The binder covers a mostly helical surface of the Immunity protein 30 domain-containing protein from Clostridium butyricum. Tyrosines, isoleucines and a histidine lie there among many acidic side chains, with a lysine on a nearby loop. The binder, an 87-residue minibinder, meets this surface with its second and third helices and the loop between them.

Target sequence: MIKNEEEIEEFENAIEKIVKLQDVKLISKMCRCFDDKCENIEVMYGLVHAIEIFECEEYFEQVIMATQSMLQNAKMWVRTIYYGILNDELSRKIFIDVLKNRVDSNNRLMVISLLEKIRHEKPNIFTGSVNEVINSII

Starting binder sequence: SKRRESLRKAVTALLKIARAAKEINASGLSEEEKAEKIEDAIIANIPFGLNKRATKIWTKASMAIKNGTVDLDELEKVLEKALKILS

Predicted structure:
């Protein structure tokens, strides 16, 4: 848990070093840093966008594979990541392709379940985008 | 450029949030309903793929809107000017 400015700077410096390596396999390690108990919302949003810099199928694969573990203590940040994907038309298209062609059935079913929860929680916002994704992959 | 595009995304998203917040605040809804709808406006406008600078701008401004610590008319004017420059 990040609690003070010194820890925040150390964390952000580490994330910058990881991003500079451009190793997409480190995305799953970055995902483990999400924590719903972290009070510094700016740091957590920074982490969301740091992993999004990769903008590729590997981003989506790594995020999907990390989702189940993140749901243990980072439910809000899982939502935030998926909201960003659902809000972006290009990202939805890549996400659909990855769900169809690059992930196993267990992860696909887990993501469908999560999308159904998001649609239920925020139907006015996400019904259209969630239906687009689900209908394209079943 | 990628930097200009990232800032444009953030400003566009914020402008939608600010305008929605102004309409919500002018409504006859309860304070609890206003807060919920403003949160929804933020959620609907979380952008994808921002760089570090655009992330700070979007996050600080959206939090200020959520917390009611910013003059929305002034923010809207600043954002409109910024978008014109970034276009």
């Amino acid at each position: 848990m990040i609690k003070n400015e010194e820890e925040i700077e150390e964390f952000e410096n580490a994330i910058e070093k990881i991003v500079k390596l451009q190793d997409v396999k480190l995305i799953s390690k970055m995902c483990r840093c999400f924590d719903d108990k972290c009070e510094n919302i700016e740091v957590m949003y920074g982490l969301v966008h740091a992993i999004e810099i990769f903008e590729c199928e590997e981003y989506f694969e790594q995020v999907i594979m990390a989702t189940q573990s993140m749901l243990q203590n980072a439910k809000m940040w899982v939502r935030t990541i998926y909201y960003g994907i659902l809000n972006d038309e290009l990202s939805r298209k890549i996400f659909i392709d990855v769900l169809k062609n690059r992930v196993d059935s267990n992860n696909r079913l887990m993501v469908i379940s999560l999308l159904e929860k998001i649609r239920h929680e925020k139907p006015n916002i996400f019904t259209g985008s969630v239906n687009e994704v689900i209908n394209s992959i079943i | 450029s990628k930097r200009r595009e990232s800032l444009r995304k953030a400003v566009t998203a914020l402008l939608k949030i600010a305008r929605a917040a102004k309409e919500i605040n002018a409504s006859g809804l309860s304070e609890e309903e206003k807060a919920e709808k403003i949160e929804d406006a933020i959620i609907a406008n979380i952008p994808f793929g921002l760089n570090k600078r655009a992330t700070k701008i979007w996050t600080k401004a959206s939090m200020a809107i959520k917390n009611g610590t910013v003059d929305l008319d002034e923010l809207e004017k600043v954002l409109e000017k910024a978008l014109k420059i970034l276009s």

The structures and every rise or fall in binding are computed predictions, unconfirmed by measurement. Each variant makes substitutions in the binder and is compared with the baseline, the best design up to that point.

## Variant 1: positions 50 and 60

Leucine 50 to aspartate, with lysine 60 to histidine, is predicted to diminish binding sharply. In the baseline, the loop's Leu50 rests against target His49, and Lys60 in the third helix against target Glu42. The variant cannot be placed reliably, so its contacts are unknown. An added carboxylate may be unwelcome on so acidic a surface.

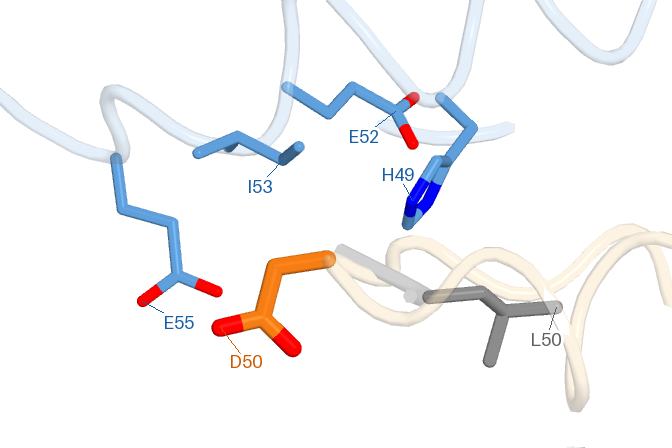
Leucine 50 to aspartate, with the old side chain gray, the new one orange, and target His49, Glu52, Ile53 and Glu55 blue. In every panel, a dashed line is a polar contact in that particular model; the discussion ignores those that don't recur across predictions.

## Variant 2: positions 45 and 50

With asparagine 45 to alanine and leucine 50 to phenylalanine, the modelled interface deteriorates. Position 45, in the second helix, only grazes target Asn87 in either form. Phe50 merely brushes target His49 and Ile53, although binder Pro47 now leans on that histidine. The rigid ring seems to fit less well than leucine.

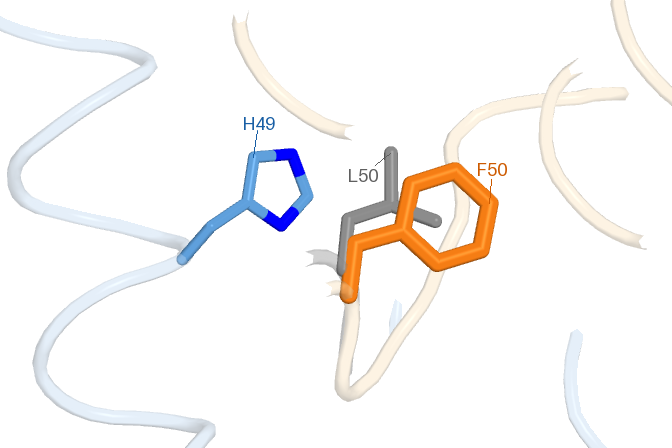
Leucine 50 to phenylalanine, beside target His49.

## Variant 3: positions 55 and 60

Threonine 55 to aspartate and lysine 60 to glutamate leave predicted binding essentially unchanged, and the baseline stays. In the third helix, Asp55 gives up threonine's contact with target Tyr45 but gains a hydrogen bond to target His49. Glu60 puts a negative charge near target Glu42, so a gain and a repulsion may cancel.

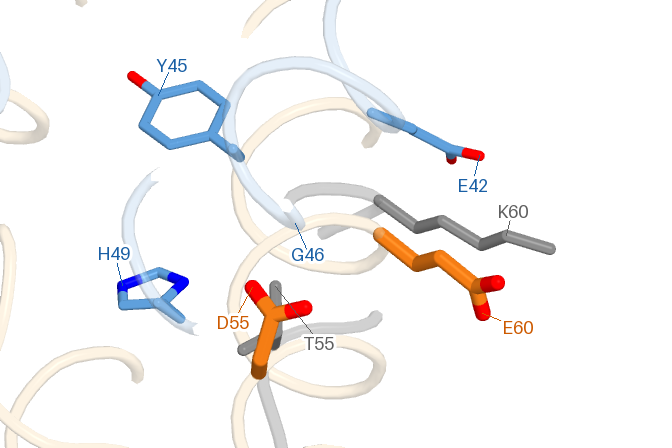
Threonine 55 to aspartate and lysine 60 to glutamate, with target Glu42, Tyr45 and His49.

## Variant 4: positions 44 and 48

Alanine 44 to lysine, paired with phenylalanine 48 to tryptophan, is predicted to diminish binding. Position 44 keeps its backbone hydrogen bond to target Asn87 and its contact with target Ile125. The loop's Phe48 occupies a pocket lined by target Glu52, Tyr59, Gly84, Ile85, Asp88 and Ser91. Tryptophan also reaches target Glu55 and Phe60, but binder Thr55 loses target Tyr45, suggesting that the larger ring shifts the binder.

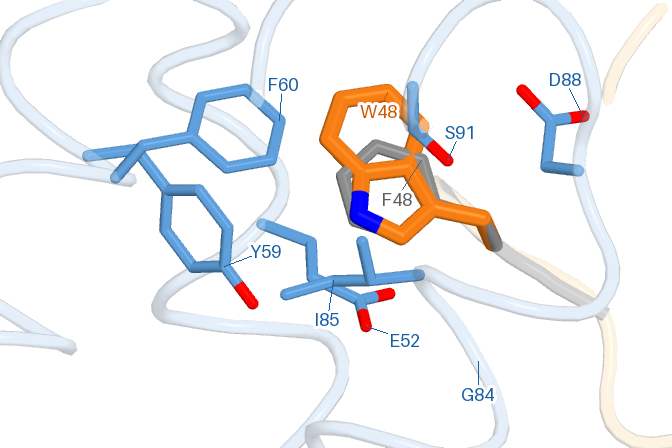
Phenylalanine 48 to tryptophan, among target Tyr59, Phe60, Gly84 and Ile85.

## Variant 5: positions 59 and 63

The substitutions are threonine 59 to glutamate and methionine 63 to aspartate, and the modelled interface deteriorates. Glu59 still lies against target Glu42 and Tyr45, but now sets acid beside acid. Asp63 loses methionine's light touch on target Ile41. Either change to the third helix could be responsible.

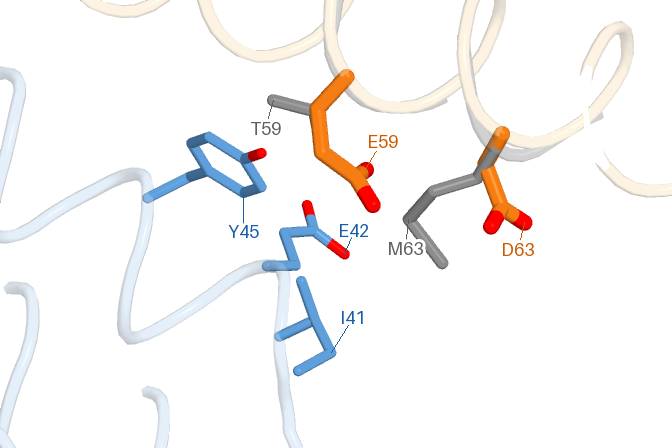
Threonine 59 to glutamate and methionine 63 to aspartate, with target Ile41, Glu42 and Tyr45.

## Variant 6: positions 40 and 48

Combining aspartate 40 to methionine with phenylalanine 48 to tryptophan is predicted to diminish binding greatly. In the second helix, Met40 touches target Lys122 and Ile125 but cannot replace aspartate's salt bridge to the lysine. Trp48 stays in the pocket, while binder Leu50 parts from target His49. New contacts, including a salt bridge from binder Lys9 to target Asp88, apparently do not compensate.

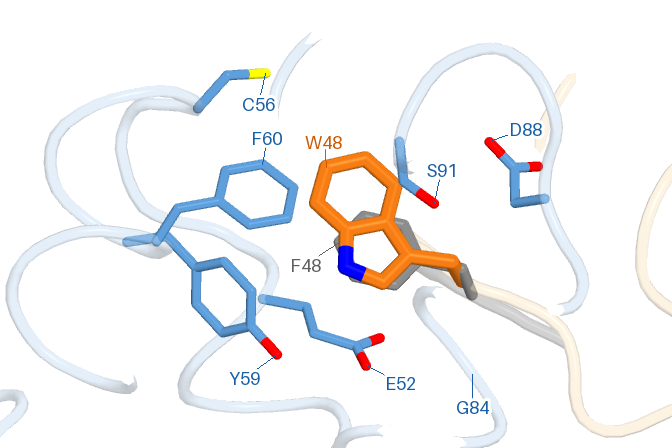
Phenylalanine 48 to tryptophan, with target Glu52, Tyr59, Phe60 and Asp88.

## Variant 7: positions 48 and 50

After phenylalanine 48 to isoleucine and leucine 50 to tryptophan, the modelled interface deteriorates. Ile48 no longer reaches target Tyr59 or Ser91, whereas Trp50 keeps leucine's contact with target His49. An underfilled pocket is a likely cause, though the bulk at position 50 may contribute.

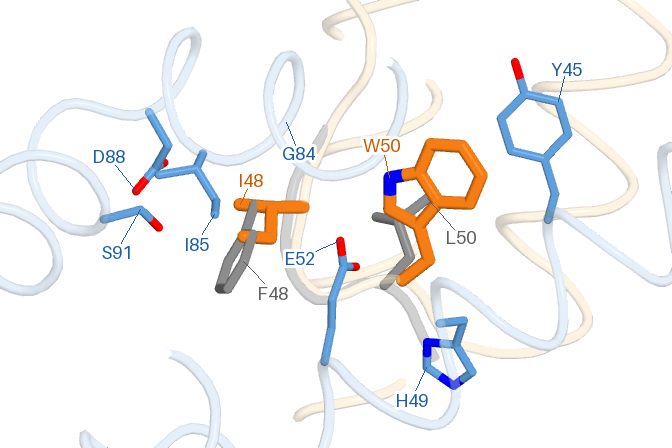
Phenylalanine 48 to isoleucine and leucine 50 to tryptophan, with target His49, Glu52, Ile85 and Asp88.

## Variant 8: positions 44 and 46

Alanine 44 to aspartate and isoleucine 46 to threonine are together predicted to diminish binding. Both positions retain their backbone hydrogen bonds to target Asn87, but the smaller, more polar Thr46 loses isoleucine's packing against target Tyr83. Binder Leu50 trades its packing against target His49 for a backbone hydrogen bond, and binder Lys52 forms one there too. These bonds may be poor replacements for nonpolar contact.

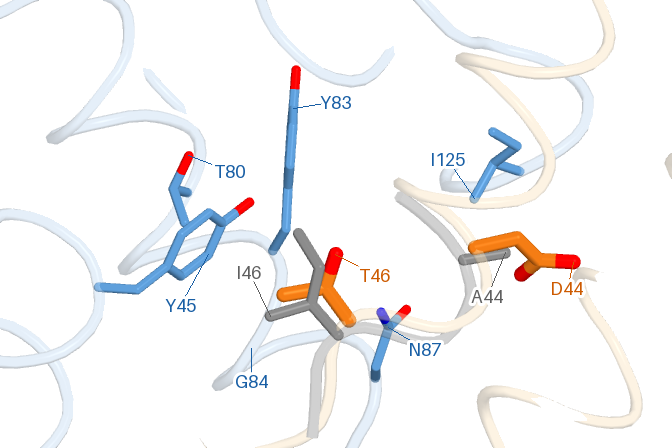
Alanine 44 to aspartate and isoleucine 46 to threonine, with target Tyr83, Asn87 and Ile125.

## Variant 9: positions 43 and 50

With isoleucine 43 to phenylalanine and leucine 50 to isoleucine, the modelled interface improves, and both enter the baseline. Phe43, in the second helix, keeps the contact with target Tyr83 and the backbone bond to target Asn87, while exchanging target Ile125 and Phe126 for Lys122. Binder Ala44 also leaves target Ile125, and Ile50 remains against target His49. An aromatic ring can pair well with a lysine side chain, which may explain the gain, although neither substitution is tested alone.

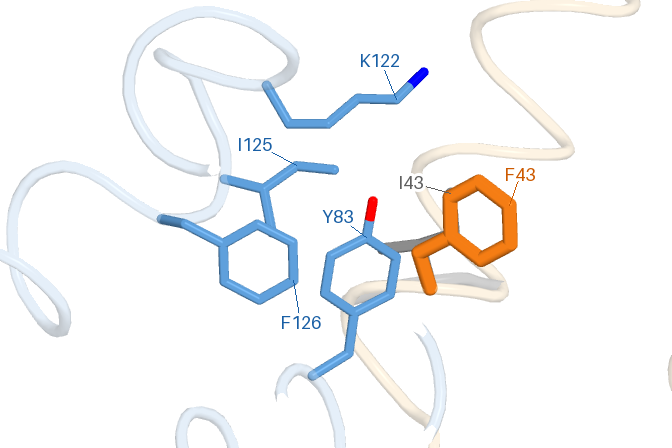
Isoleucine 43 to phenylalanine, with target Tyr83, Lys122, Ile125 and Phe126.

## Variant 10: positions 63 and 85

Methionine 63 to glutamine, with isoleucine 85 to phenylalanine, is predicted to boost binding, and both are carried forward. Gln63 settles against target Ile41, which methionine only skims. Binder position 85, in the fourth helix, has no lasting contact with the target in either form. Closer packing is the visible explanation, but an indirect effect through the binder's fold is possible.

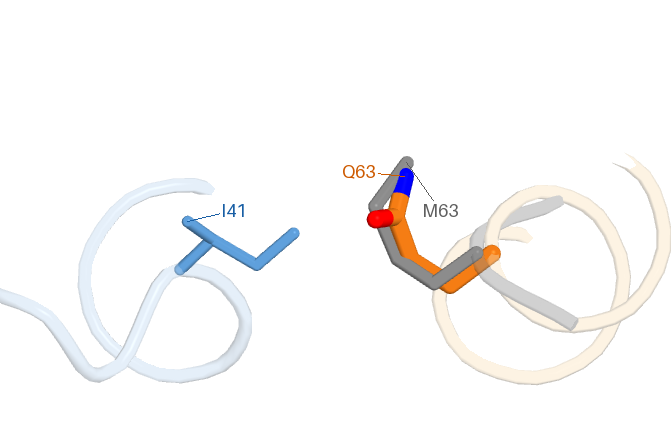
Methionine 63 to glutamine, beside target Ile41.

## Variant 11: positions 43 and 46

Under phenylalanine 43 to leucine and isoleucine 46 to leucine, the modelled interface deteriorates markedly. Leu43 keeps target Tyr83 but loses Lys122. Leu46 still touches target Thr80 and Gly84, yet exchanges Tyr83 for Tyr45. The backbone bonds to target Asn87 survive, so side-chain shape appears to matter here beyond hydrophobicity alone.

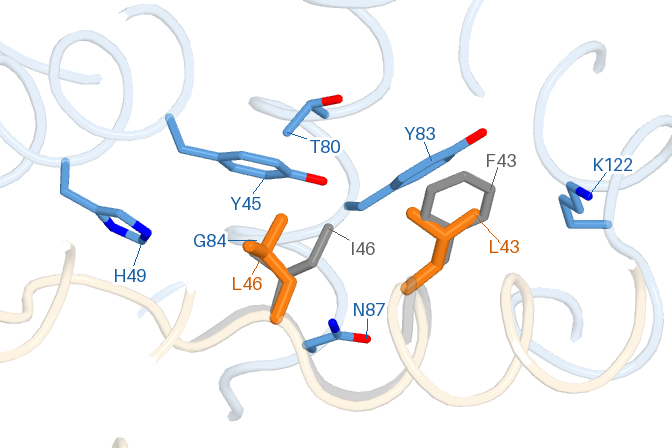
Phenylalanine 43 to leucine and isoleucine 46 to leucine, with target Tyr45, Thr80, Tyr83 and Lys122.

## Variant 12: positions 43 and 55

Phenylalanine 43 to leucine, now with threonine 55 to lysine, is predicted to diminish binding strongly. Leu43 again lacks the contact with target Lys122. The long Lys55 lies against target Gly46 and His49 instead of Tyr45 and His49, and binder Ile46 slips off target Gly84. The repeated loss hints that the ring at position 43 matters, without isolating it.

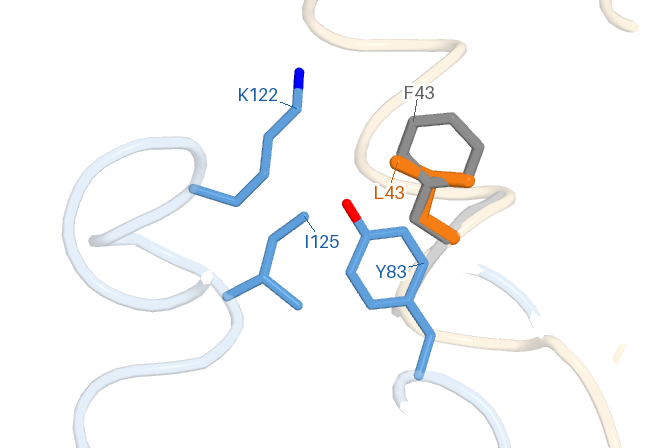
Phenylalanine 43 to leucine, with target Tyr83, Lys122 and Ile125.

## Variant 13: positions 46 and 48

The loop receives isoleucine 46 to methionine and phenylalanine 48 to valine, and the modelled interface deteriorates severely. In the baseline, Ile46 covers target Thr80, Tyr83 and Gly84, while Phe48 fills its pocket. No dependable arrangement of the complex emerges for the variant. Valine is plausibly too short for the pocket, and flexible methionine may hold the loop less firmly.

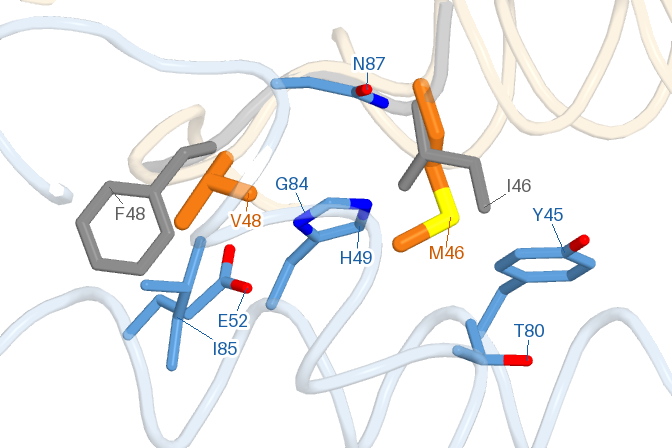
Isoleucine 46 to methionine and phenylalanine 48 to valine, laid onto the baseline's pose near target Glu52, Thr80, Gly84 and Ile85.

## Variant 14: positions 47 and 48

Proline 47 to glycine and phenylalanine 48 to tryptophan are predicted to diminish binding by a wide margin. Position 47 touches the target only lightly in either form. Trp48 adds a hydrogen bond to target Ser91, but binder Ile46 loses target Gly84, and binder Lys52 loses its salt bridge to target Glu16. Glycine may loosen the loop while tryptophan crowds the pocket.

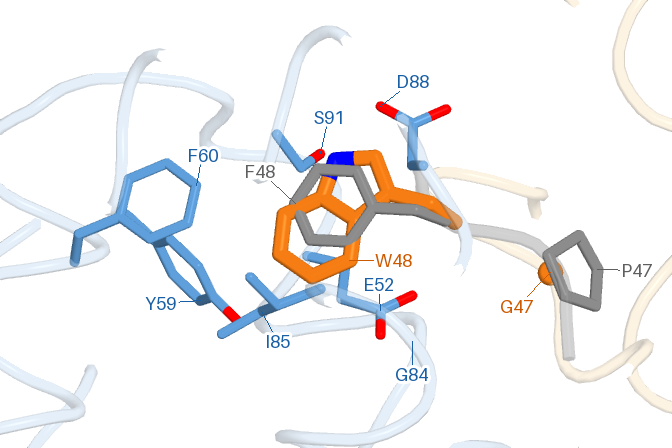
Proline 47 to glycine and phenylalanine 48 to tryptophan, with target Glu52, Tyr59, Gly84 and Ser91.

## Variant 15: positions 40 and 55

With aspartate 40 to glutamate and threonine 55 to valine, the modelled interface deteriorates greatly. Glu40 keeps the charge but loses the salt bridge to target Lys122 and only grazes Ile125, which binder Ala44 now touches again. Val55 preserves threonine's contacts with target Tyr45 and His49. The acid's length probably matters, though removing the hydroxyl at position 55 could also be costly.

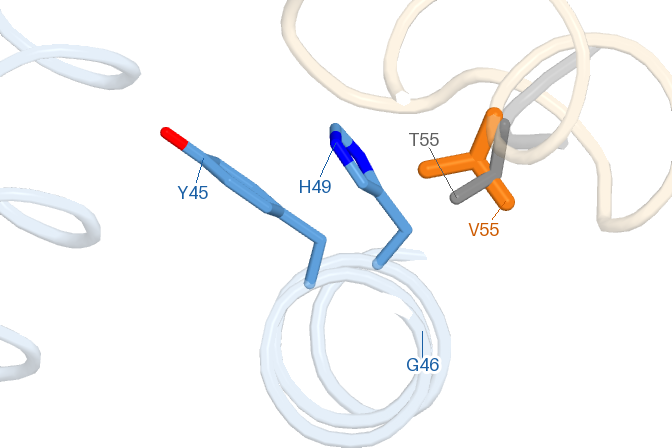
Threonine 55 to valine, with target Tyr45, Gly46 and His49.

## Variant 16: positions 52 and 56

Lysine 52 to tyrosine, alongside lysine 56 to aspartate, is predicted to diminish binding steeply. Tyr52 rests on target Glu12, and the salt bridge to target Glu16 is gone. Lys56 has no stable partner, but Asp56 sits close to target Glu42, which loses the salt bridge it makes with binder Lys60 in this baseline. The third helix appears to need positive charge opposite these glutamates.

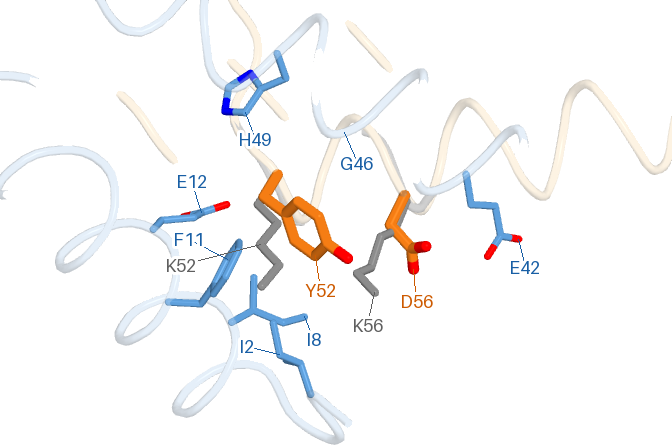
Lysine 52 to tyrosine and lysine 56 to aspartate, with the old binder laid onto the new pose near target Glu12, Glu42 and His49.

## Variant 17: positions 55 and 78

After threonine 55 to serine and valine 78 to glutamate, the modelled interface improves, and both are kept. Ser55 gives up target Tyr45 but stays against target His49 and forms a hydrogen bond to it, as does the backbone of binder Pro47. Position 78, in the fourth helix, has no steady target partner before or after. The smaller serine may let the histidine pair more favorably, although Glu78 could contribute indirectly.

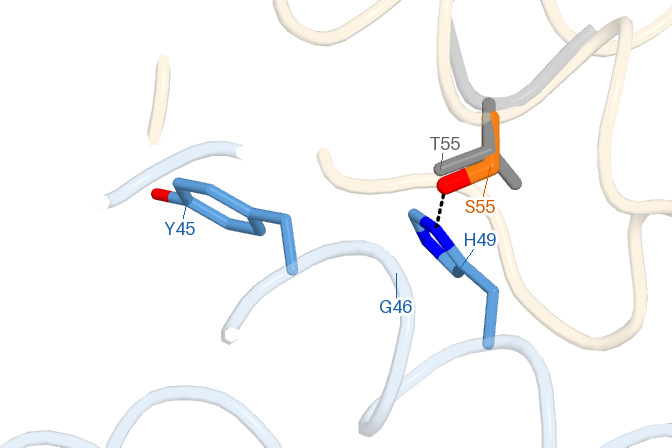
Threonine 55 to serine, with target Tyr45, Gly46 and His49.

## The resulting design

Variant 17 is the best design overall: SKRRESLRKAVTALLKIARAAKEINASGLSEEEKAEKIEDAIFANIPFGINKRASKIWTKASQAIKNGTVDLDELEKELEKALKFLS

It differs from the start by Phe43, Ile50, Ser55, Gln63, Glu78 and Phe85, which together are predicted to boost binding greatly, and its interface is modelled with confidence.

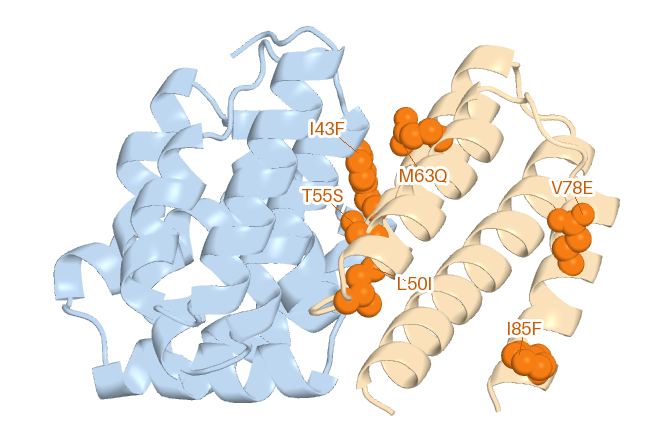
The whole final complex, with the target pale blue, the binder pale orange and side chains that differ from the start as orange spheres.

## What the target asks of a binder

The predictions favor a closely fitted nonpolar loop. Binder Phe48 fills the pocket by target Tyr59 and Ile85, Ile46 covers target Tyr83, and Pro47 and Ile50 meet target His49. Backbone hydrogen bonds to target Asn87 and Glu52 secure this region. The second helix fares best with an aromatic ring at position 43 and a short acid at position 40, both engaging target Lys122. On the third helix, the models favor a small hydrogen-bonding side chain at 55, glutamine at 63 against target Ile41, and lysines at 52, 56 and 60 facing target Glu16, Glu12 and Glu42. Binder Trp58 and Thr59 cover target Tyr45.

Because the substitutions come in pairs, each preference is an inference. Within that limit, the predictions argue against acids near target Glu42, tryptophan or smaller aliphatic residues at binder position 48, aromatic or acidic residues at 50, glycine at 47, and even conservative replacements of Asp40 or Ile46.